The target is a DUF1963 domain-containing protein from an unclassified Sphingomonas; the sequence shown may be only one domain of it. The binder is an antibody Fv, a heavy-chain variable domain paired with a light-chain one. Residues are numbered sequentially along each chain, not by an antibody scheme.

Target sequence: MLSIRDTPALHRALNTALPPDLRNLLIRRSEQVTGQGDYDFADLAHFIVIEPDDTVPALEREAGVPLTTDPCFEFIERHPGGWLEAVMILSDDGFGLAFFLPDDALDPQLRSLFD

Starting design: VH: QVQLTESGPGLVAPSQSLSITCTVSGFSLTDKGVHWVRQPPGKGLEWLVVILKNGKEFYNSALKSRLSISKDNSKSQVFLKMNSLQTDDTAMYYCARGSTMDYWGQGTTLTVSS VL: DIELTQSPATLSVTPGDSVSLSCRASQSVSKVLHWYQQKSHESPRLLIKYAKQLESGIPSRFSGSGSGTDFTLSINSVETEDFGMYFCQQNLGLPPTFGGGTKLEIK

Co-folded model of the target and the binder:
């Protein structure tokens, strides 16, 4: 998984070989969340990119929330390139935990948590 | 029952400062942030500022030099200050709860006039 | 800033008509779009959160749809208490922004 908690982590993720549609999505969302960099990413969001070999326990540990017993995404959106964005709002202040995952390249049990 | 109530001076002269208070009940300021939003007469809504539950503050960049926000969690009060008032600051001023603004106060009118 | 454009500016209808109000964002806001009603001399009231989620206490004749840039508020069988202003608001990007509103008025 790629876990993005702050601007340095975002830059490290973007320095990897990302699929172009995922790269564009991460850039667009981070710019929106931070007001084109006017605000600190760490105060506003946590992005997790799910990879095919990720496990539910590892994702739950990194996210700090359960995914199997009480998963409540505020919304799930499909994006170009077969990418799914699933968002939990962790506070009434609007702090967002966003999962980005391939729609069709994950283990079916893991993928079904995002239905 | 969640309630927000704004209180302010009503009428002020140009170049003076506005101070308005949002008093909340039915929730804690340590659990929810509060936004300030204004509405000029007959016009739309303009977001001004938020203070989050953890005390972080985010300002409308066009107004940031004239705005400040603070709160007193123990008194359930949020304070908005705006300096260098002009006639186009005449509006209804609302406080609203959380990122969805699920509860709003009744608003307080500010008139900036000579 | 993310601009929200609401259309039409005014809808004139007879009670019992069904209507749709449009909100368009200048860039994708995912589903982080909320709808508010404001009656004359009243504060805004949250109707729909996150594009589609009906707020508790709001009548089921209200519904929301859309994602990304194009959003719709629908009212099935408008009632006399529904006349007033309707605003959309996005809070995906900072600053939060509001649309200019749609006035729903009696024909």
């Amino acid at each position: 998984m790629l876990s993005i908690r702050d601007t340095p982590a975002l830059h490290r993720a973007l320095n990897t070989a990302l699929p172009p549609d995922l790269r564009n999505l991460l850039i667009r969302r981070s710019e929106q969340v931070t007001g084109q960099g006017d605000y600190d990413f760490a105060d506003l969001a946590h992005f997790i990119v799910i990879e095919p070999d990720d496990t539910v326990p590892a994702l739950e540990r990194e996210a700090g929330v359960p995914l199997t017993t009480d998963p409540c995404f505020e919304f799930i959106e499909r994006h170009p390139g077969g990418w799914l964005e699933a968002v939990m709002i962790l506070s009434d202040d609007g702090f967002g935990l966003a999962f980005f995952l391939p729609d069709d390249a994950l283990d079916p049990q893991l993928r079904s948590l995002f239905d | 029952q969640v309630q927000l109530t704004e209180s302010g001076p009503g009428l002020v002269a140009p170049s003076q400062s506005l101070s308005i208070t949002c008093t909340v009940s039915g929730f804690s300021l340590t659990d929810k942030g509060v936004h300030w939003v204004r509405q000029p007469p007959g016009k739309g809504l303009e977001w001004l500022v938020v203070i989050l539950k953890n005390g972080k503050e985010f300002y409308n960049s066009a107004l940031k030099s004239r705005l400040s926000i603070s709160k007193d969690n123990s008194k359930s009060q949020v304070f908005l200050k705006m300096n260098s008032l002009q006639t186009d600051d005449t509006a209804m001023y609302y406080c609203a709860r959380g990122s969805t603004m699920d509860y709003w106060g009744q608003g307080t009118t500010l008139t900036v006039s000579s | 800033d993310i601009e929200l454009t609401q259309s039409p500016a005014t809808l004139s209808v007879t009670p019992g008509d069904s209507v749709s109000l449009s909100c368009r964002a200048s860039q994708s806001v995912s589903k982080v779009l909320h709808w508010y009603q404001q009656k004359s001399h009243e504060s805004p009231r949250l109707l729909i959160k996150y594009a589609k989620q009906l707020e508790s206490g709001i009548p089921s004749r209200f519904s929301g749809s859309g994602s990304g840039t194009d959003f719709t508020l629908s009212i099935n069988s408008v009632e006399t208490e529904d006349f007033g202003m309707y605003f959309c608001q996005q809070n995906l990007g900072l600053p939060p922004t509001f649309g200019g509103g749609t006035k729903l008025e009696i024909k």

The site combines three surfaces. Helical residues include Arg29, Gln32, Asp43 and Leu44. Strands supply Glu74, Phe75, Glu77, Glu85 and Ile89. Loops add Tyr39 and the stretch Asp92-Asp93-Gly94-Phe95. Greasy patches therefore sit among many acidic groups, with Arg29 as a basic exception. In the starting model, the heavy chain covers Tyr39, Asp43, Leu44 and the Asp92-Asp93 loop, while the light chain covers Arg29, Gln32 and the strands.

Everything below, structures and binding outcomes alike, is computed from predicted interfaces; nothing has been measured in a laboratory. Each variant is compared with the running best, the strongest design so far by prediction.

### Heavy-chain Leu52Trp

Leu52 sits in CDR-H2, where its side chain rests against target Asp93. The replacement keeps the position hydrophobic but makes it much larger and aromatic.

The Leu52Trp variant's predicted engagement with the target intensifies by a large margin, so Trp52 joins the running best. The new side chain reaches Leu44, Asp93, Gly94 and Phe95, although light-chain Tyr50 loses its contact with Ile89. A likely reason is that the broad aromatic surface buries more of the greasy ground around Leu44 and Phe95.

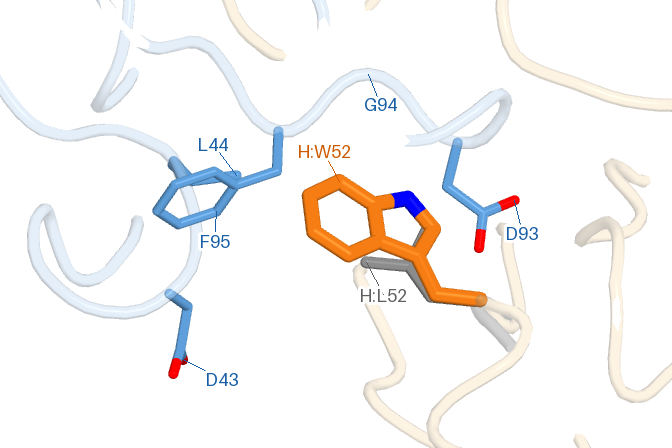
Heavy-chain Leu52Trp beside target Asp43, Leu44, Asp93, Gly94 and Phe95, with the old side chain in gray, the new one in orange and the target's residues in blue. Dashes in these pictures mark polar contacts in a single prediction; a bond that most other predictions lack is treated as absent in the text.

### Heavy-chain Trp52Arg + Glu57Lys, light-chain Lys31Gln

Trp52 covers Leu44, Asp93, Gly94 and Phe95. Heavy-chain Glu57 has no steady contact with the target, and light-chain Lys31, in CDR-L1, lies along Phe75. The three replacements arrive together.

Predicted target affinity is lower than the running best's, and none of them is kept. Arg52 forms hydrogen bonds to the backbone of Asp43 and Asp93 but gives up Leu44 and Phe95. Lys57 still finds no partner, and Gln31 stays on Phe75. The lost hydrophobic cover may matter most, though the bundle cannot prove it.

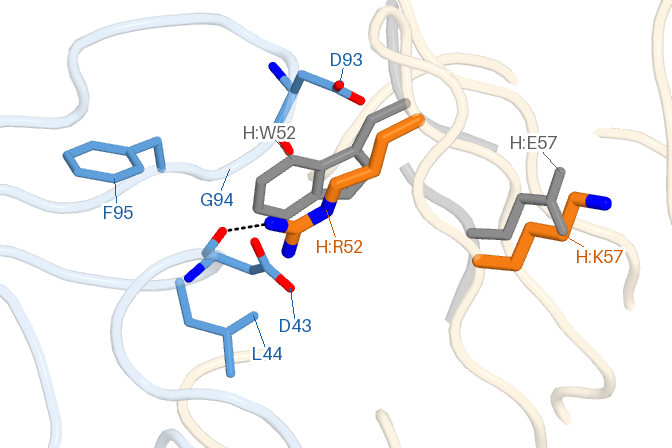
Heavy-chain Trp52Arg and Glu57Lys near target Asp43, Leu44, Asp93, Gly94 and Phe95.

### Heavy-chain Phe58Val

Phe58, also in CDR-H2, nestles among Tyr39, Asp43 and Leu44 of the target. Valine is still hydrophobic, but smaller and without a ring.

Relative to the running best, Phe58Val seems to disfavor complex formation strongly in the predictions, and Phe58 stays. Val58 touches only Tyr39. Nearby, Trp52 loses Leu44 and Phe95, and heavy-chain Ser99 loses its packing against Asp93. The smaller side chain probably leaves this patch underfilled.

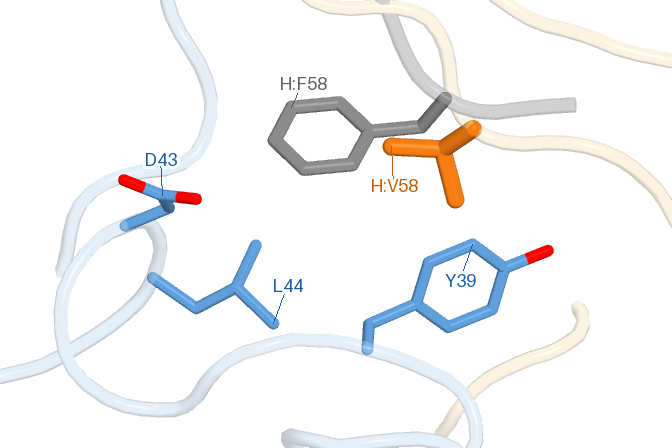
Heavy-chain Phe58Val at target Tyr39, Asp43 and Leu44.

### Heavy-chain Lys56Gly

Lys56 lies against target Asp43 and pairs with it in a salt bridge. Glycine removes the whole side chain, charge included.

If Lys56Gly is introduced into the binder, binding is predicted to weaken greatly, so Lys56 remains. The model does not place the altered interface with confidence, so no new contacts can be read from it. Losing the positive partner for Asp43 is a reasonable explanation.

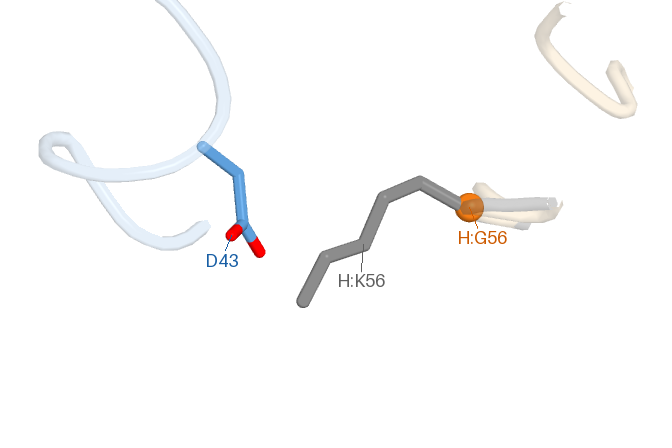
Heavy-chain Lys56Gly near target Asp43, with the variant laid onto the earlier design's pose.

### Heavy-chain Trp52Ser

This replacement returns to Trp52 and its contacts with Leu44, Asp93, Gly94 and Phe95. Serine is small and polar.

In silico, Trp52Ser should lower affinity for the target, and the running best is unchanged. Ser52 meets only Asp93, and heavy-chain Ser99 no longer packs there. Light-chain Lys31 gains a hydrogen bond to the backbone of Ile76, which evidently does not compensate. With a single replacement, the drop can be assigned to position 52, probably through lost aromatic surface.

### Heavy-chain Lys32Gly + Gly98Val, light-chain Gly93Asp

Lys32, in CDR-H1, packs against Asp92 and forms a salt bridge with it. Heavy-chain Gly98, in CDR-H3, only grazes Asp92, and light-chain Gly93, in CDR-L3, brushes Gln32 and Val33.

The variant's predicted engagement with the target fades sharply, and none of the three changes is adopted. The interface is not modelled confidently, so there are no reliable new contacts to compare. Loss of the lysine charge could contribute, but so could the new side chains at the two former glycines.

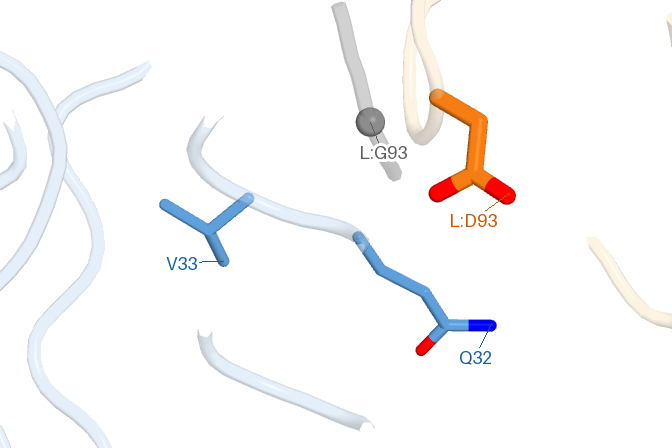
Light-chain Gly93Asp near target Gln32 and Val33.

### Heavy-chain Asp31Gln + Gly33Ser, light-chain Ser30Gln

Asp31 lightly touches Asp92, while Gly33 makes a backbone hydrogen bond to Asp93. Light-chain Ser30 lies on Phe75 and hydrogen-bonds to Glu77.

Predicted target affinity is similar to the running best's, so the earlier residues stay. Gln31 still only skims Asp92. Ser33 loses the hydrogen bond and merely brushes Asp92 and Asp93. Gln30 keeps both earlier partners and packs against Glu77 too. Elsewhere, light-chain Leu92 gains Phe75, but backbone bonds from heavy-chain Ser99 and light-chain Leu94 disappear. These gains and losses may offset one another.

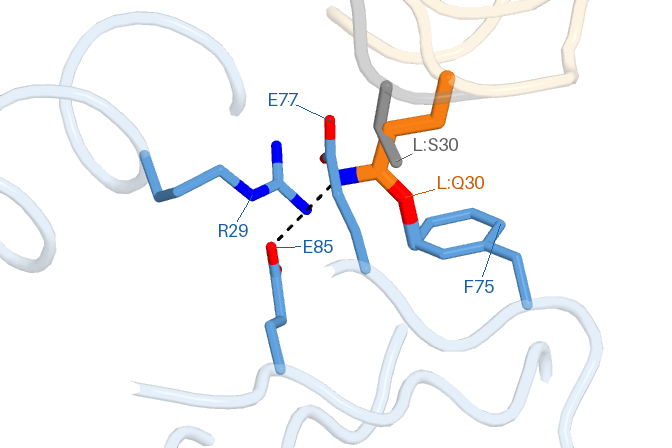
Light-chain Ser30Gln near target Arg29, Phe75, Glu77 and Glu85.

### Heavy-chain Trp52Leu + Lys53Arg + Ser99Tyr

Trp52 again starts on Leu44, Asp93, Gly94 and Phe95. Lys53 packs on Asp93 and bonds to it through its backbone. Ser99, in CDR-H3, packs on Asp93 and hydrogen-bonds with the backbone of Asp92 through both its own backbone and its side chain.

Relative to the running best, the trio seems to disfavor complex formation in the predictions and is set aside. Leu52 retains only Asp93, whereas Arg53 reproduces the contacts of Lys53. Tyr99 reaches Ile89, Asp93 and Gly94 and keeps the backbone pairing with Asp92. The retreat at position 52 is a plausible cause, but Tyr99 cannot be cleared.

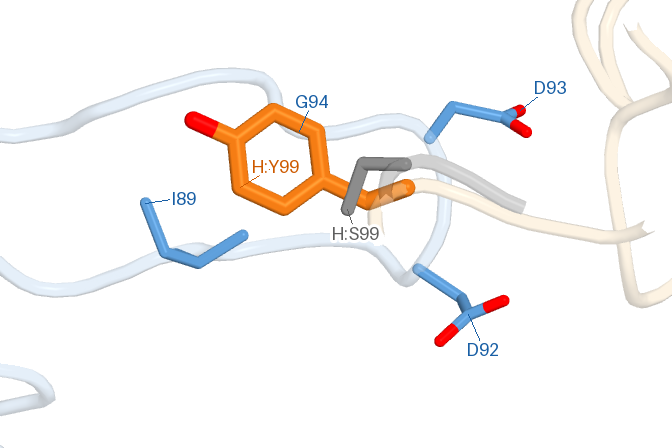
Heavy-chain Ser99Tyr near target Ile89, Asp92, Asp93 and Gly94.

### Heavy-chain Trp52Phe, light-chain Ser30Asp + Leu92Gly

Trp52 and light-chain Ser30 begin with the contacts already described: the Leu44-to-Phe95 patch for one, Phe75 and Glu77 for the other. Light-chain Leu92 just touches Arg29, Gln32 and Val33.

If these three replacements are introduced, binding is predicted to weaken, so they are not retained. Phe52 holds Leu44 and Asp93 but misses Gly94 and Phe95. Asp30 forms salt bridges with Arg28 and Arg29, yet sits near the like-charged Glu77 and Glu85. Gly92 grazes the same residues as before. The contacts do not show which replacement is responsible.

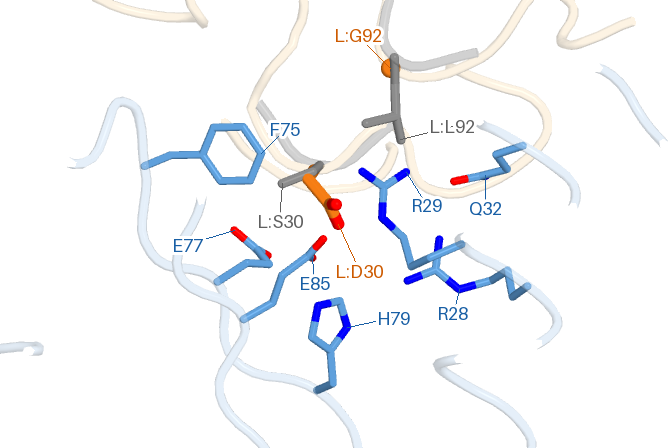
Light-chain Ser30Asp and Leu92Gly near target Arg28, Arg29, Gln32, Phe75, Glu77, His79 and Glu85.

### Heavy-chain Lys32Asn + Ser99His, light-chain Lys31Gln

Lys32 has its salt bridge to Asp92. Ser99 pairs with Asp92 and rests on Asp93, while light-chain Lys31 covers Phe75. Two positive charges leave, and a larger aromatic ring enters CDR-H3.

In silico, the combination should raise affinity for the target, and all three replacements enter the running best. Asn32 still packs on Asp92 without the salt bridge. His99 keeps the backbone pairing with Asp92 and adds Gly94 to Asp93, and Gln31 stays on Phe75. Light-chain Tyr50 also regains Ile89. The wider reach of His99 may help, but credit cannot be divided among the three.

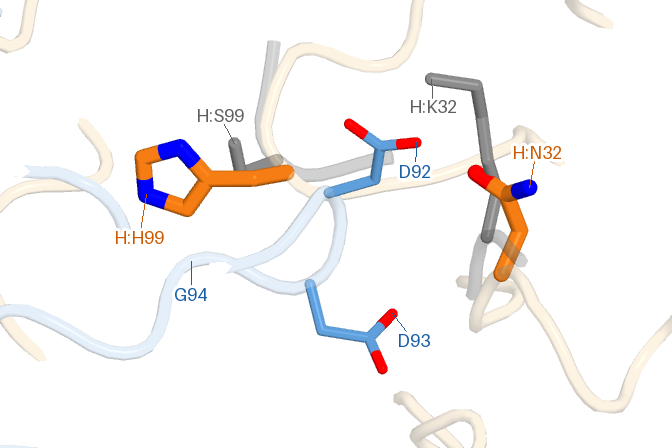
Heavy-chain Ser99His and Lys32Asn near target Asp92, Asp93 and Gly94.

### Heavy-chain Trp52Phe

In this background, Trp52 lies against Leu44, Asp93 and Phe95. The replacement exchanges one aromatic side chain for a smaller one, this time alone.

The variant's predicted engagement with the target remains steady, so Trp52 is retained. Phe52 keeps Leu44 and Asp93 but loses Phe95. Phe58 also loses Leu44, and light-chain Leu94 loses its backbone pairing with Gln32. Despite these losses, the remaining aromatic surface may be enough to hold the patch.

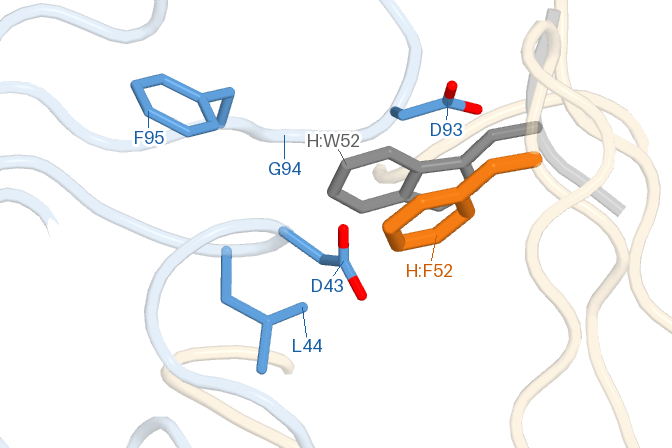
Heavy-chain Trp52Phe near target Asp43, Leu44, Asp93, Gly94 and Phe95.

### Heavy-chain Asp31His + Asn32Tyr, light-chain Tyr50Val

Asp31 brushes Asp92, and Asn32 packs against the same residue. Light-chain Tyr50, in CDR-L2, covers Glu74 and Ile89.

Predicted target affinity is similar to the running best's, and the trio is not carried forward. His31 and Tyr32 keep their predecessors' contacts. Val50 holds Glu74 but loses Ile89, consistent with its smaller size. Trp52 gains Gly94 and a hydrogen bond to the backbone of Asp93, while two light-chain hydrogen bonds vanish. The gains and losses may roughly balance.

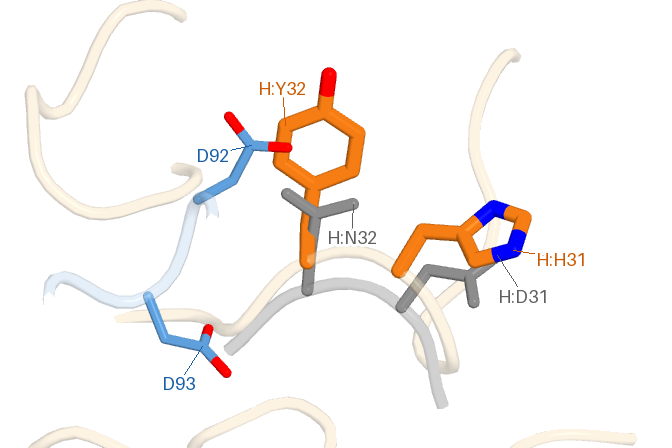
Heavy-chain Asn32Tyr and Asp31His near target Asp92 and Asp93.

### Light-chain Ser30Asp

Ser30 rests on Phe75 and hydrogen-bonds to Glu77. Aspartate, seen earlier only within a bundle, is now tested alone.

Relative to the running best, Ser30Asp seems to favor complex formation in the predictions, and Asp30 is kept. It forms a salt bridge with Arg29 and packs on Phe75 and Glu77, though Glu77 and Glu85 are close enough to repel it. Attraction to Arg29 probably outweighs that cost here.

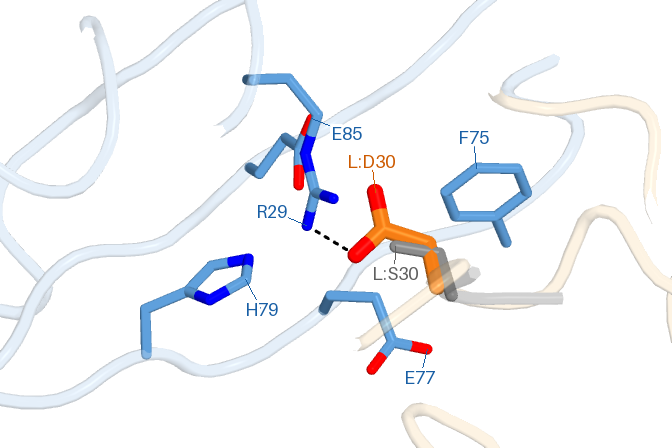
Light-chain Ser30Asp near target Arg29, Phe75, Glu77, His79 and Glu85.

### Heavy-chain Phe58Tyr + His99Tyr, light-chain Gln31Glu

Phe58 occupies the Tyr39, Asp43 and Leu44 patch. His99 pairs with Asp92 and packs on Asp93 and Gly94. Light-chain Gln31 lies on Phe75 and hydrogen-bonds to Glu77.

If this trio is introduced, binding is predicted to weaken greatly, and the running best stands. Tyr58 keeps Tyr39 and hydrogen-bonds to Asp43 but loses Leu44. Tyr99 gains Ile89 but gives up its packing on Asp93. Glu31 stays on Phe75 but now faces Glu77 with the same charge. That repulsion is one plausible contributor among three changes.

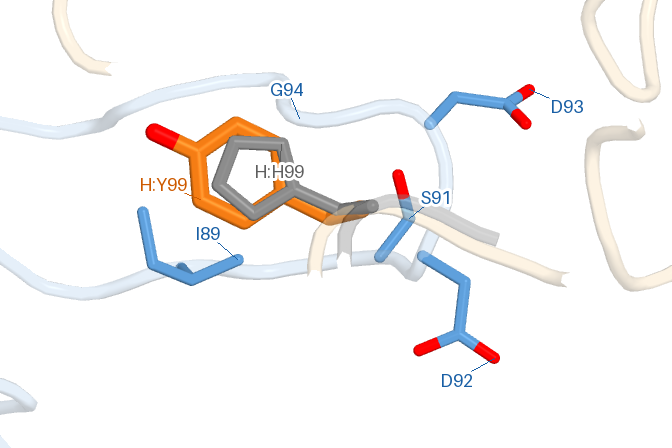
Heavy-chain His99Tyr near target Ile89, Ser91, Asp92, Asp93 and Gly94.

### Heavy-chain Phe58Gln + Tyr59Leu, light-chain Leu94Trp

Phe58 starts on Tyr39, Asp43 and Leu44, and Tyr59 makes a backbone hydrogen bond to Tyr39. Light-chain Leu94, in CDR-L3, pairs with the backbone of Gln32 and packs on Tyr39 and Leu44.

In silico, the combination should lower affinity for the target, so it is dropped. Gln58 retains Tyr39 and hydrogen-bonds to Asp43, but leaves Leu44. Leu59 preserves the backbone bond. Trp94 adds Val33 and a backbone pairing with Gly35. The interface thus gains contacts yet is predicted to be weaker; the polar side chain at 58 may be a poor match for the greasy patch.

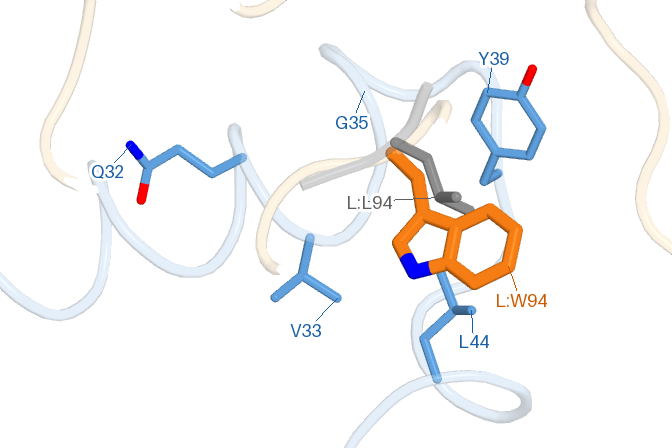
Light-chain Leu94Trp near target Gln32, Val33, Gly35, Tyr39 and Leu44.

### Heavy-chain Asp31Lys, light-chain Gln53Lys + Pro96Ala

Asp31 grazes Asp92. Light-chain Gln53, in CDR-L2, hydrogen-bonds to Glu74, while light-chain Pro96 has no steady target contact.

The variant's predicted engagement with the target intensifies by a large margin, and all three replacements join the running best. Lys53 forms a salt bridge with Glu74 and a hydrogen bond to its backbone. Lys31 still only brushes Asp92, and Ala96 remains without a steady contact. The new charge pairing at Glu74 is the clearest candidate, though the three effects are not separated.

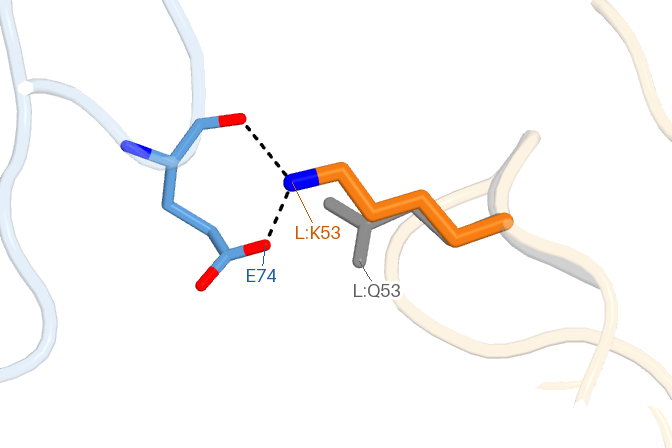
Light-chain Gln53Lys near target Glu74.

### Heavy-chain Gly33Glu

Gly33 makes a backbone hydrogen bond to Asp93. Glutamate introduces both a long side chain and a negative charge.

Predicted target affinity is far lower than the running best's, and Gly33 stays. Glu33 only skims Asp92, Asp93 and Gly94, the backbone bond is gone, and His99 loses its packing on Asp93. Repulsion between the added negative charge and the two aspartates is a likely reason.

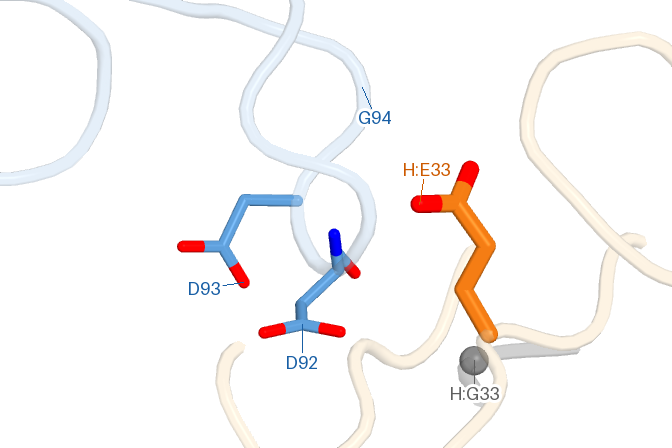
Heavy-chain Gly33Glu near target Asp92, Asp93 and Gly94.

### Heavy-chain Trp52Asn + Tyr59Met, light-chain Leu92His

Trp52 covers Leu44, Asp93, Gly94 and Phe95. Tyr59 bonds to Tyr39 through its backbone, and light-chain Leu92 packs against Arg29.

Relative to the running best, this trio seems to disfavor complex formation in the predictions, and it is not adopted. Asn52 contacts only Asp93. Met59 keeps the backbone bond, while His92 stays on Arg29 and adds hydrogen bonds to Arg29 and Gln32. Lost hydrophobic cover at position 52 fits the decline, but the other replacements may contribute.

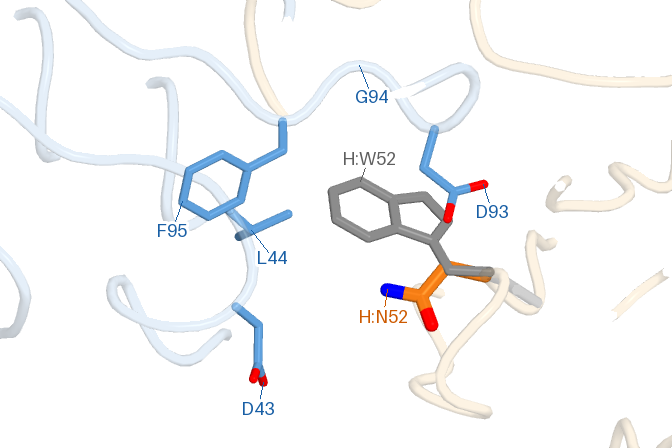
Heavy-chain Trp52Asn near target Asp43, Leu44, Asp93, Gly94 and Phe95.

### The final design

The overall best is the design reached with heavy-chain Asp31Lys and light-chain Gln53Lys + Pro96Ala. It is predicted to bind far better than the start, and its modelled interface is confident. Relative to the start, it carries heavy-chain Asp31Lys + Lys32Asn + Leu52Trp + Ser99His and light-chain Ser30Asp + Lys31Gln + Gln53Lys + Pro96Ala.

Final design: VH: QVQLTESGPGLVAPSQSLSITCTVSGFSLTKNGVHWVRQPPGKGLEWLVVIWKNGKEFYNSALKSRLSISKDNSKSQVFLKMNSLQTDDTAMYYCARGHTMDYWGQGTTLTVSS VL: DIELTQSPATLSVTPGDSVSLSCRASQSVDQVLHWYQQKSHESPRLLIKYAKKLESGIPSRFSGSGSGTDFTLSINSVETEDFGMYFCQQNLGLPATFGGGTKLEIK

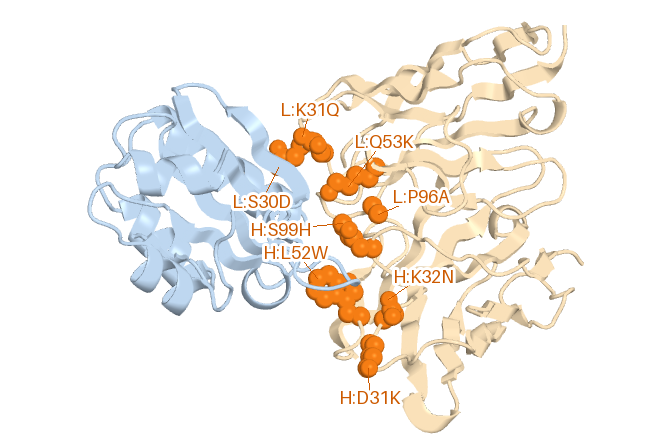
The whole final complex, with the target in pale blue, the binder in pale orange and the side chains that differ from the start as orange spheres.

### What this target wants from a binder

The predictions favor a large aromatic side chain at heavy-chain 52, over Leu44 and the Asp93-to-Phe95 loop. Tryptophan improves greatly on leucine, and phenylalanine alone does about as well as tryptophan in a later background. Serine alone is weaker, as are the bundles containing arginine, leucine or asparagine.

At heavy-chain 58, phenylalanine is favored. Valine alone is much worse, and tyrosine and glutamine appear only in weaker bundles. Heavy-chain Lys56 should keep its positive charge opposite Asp43, since glycine costs a great deal. At heavy-chain 33, glycine suits the acidic loop and glutamate should be avoided; serine is tolerated within one neutral bundle.

On the light chain, aspartate at 30 helps when tested alone, apparently by meeting Arg29, though it also occurs in one weaker bundle. Lysine at 53 is a promising partner for Glu74, and histidine at heavy-chain 99 is a promising neighbor for the Asp92-to-Gly94 loop, but both advanced alongside other changes. Heavy-chain Lys32 is not essential: asparagine replaces it in an improved bundle despite losing a salt bridge.

The broad lesson is to match each patch: aromatic bulk over the greasy ground, positive charge opposite the exposed acids, and negative charge only where Arg29 can answer it. Contact counts alone are a poor guide, because some variants gain contacts and are still predicted to bind less well.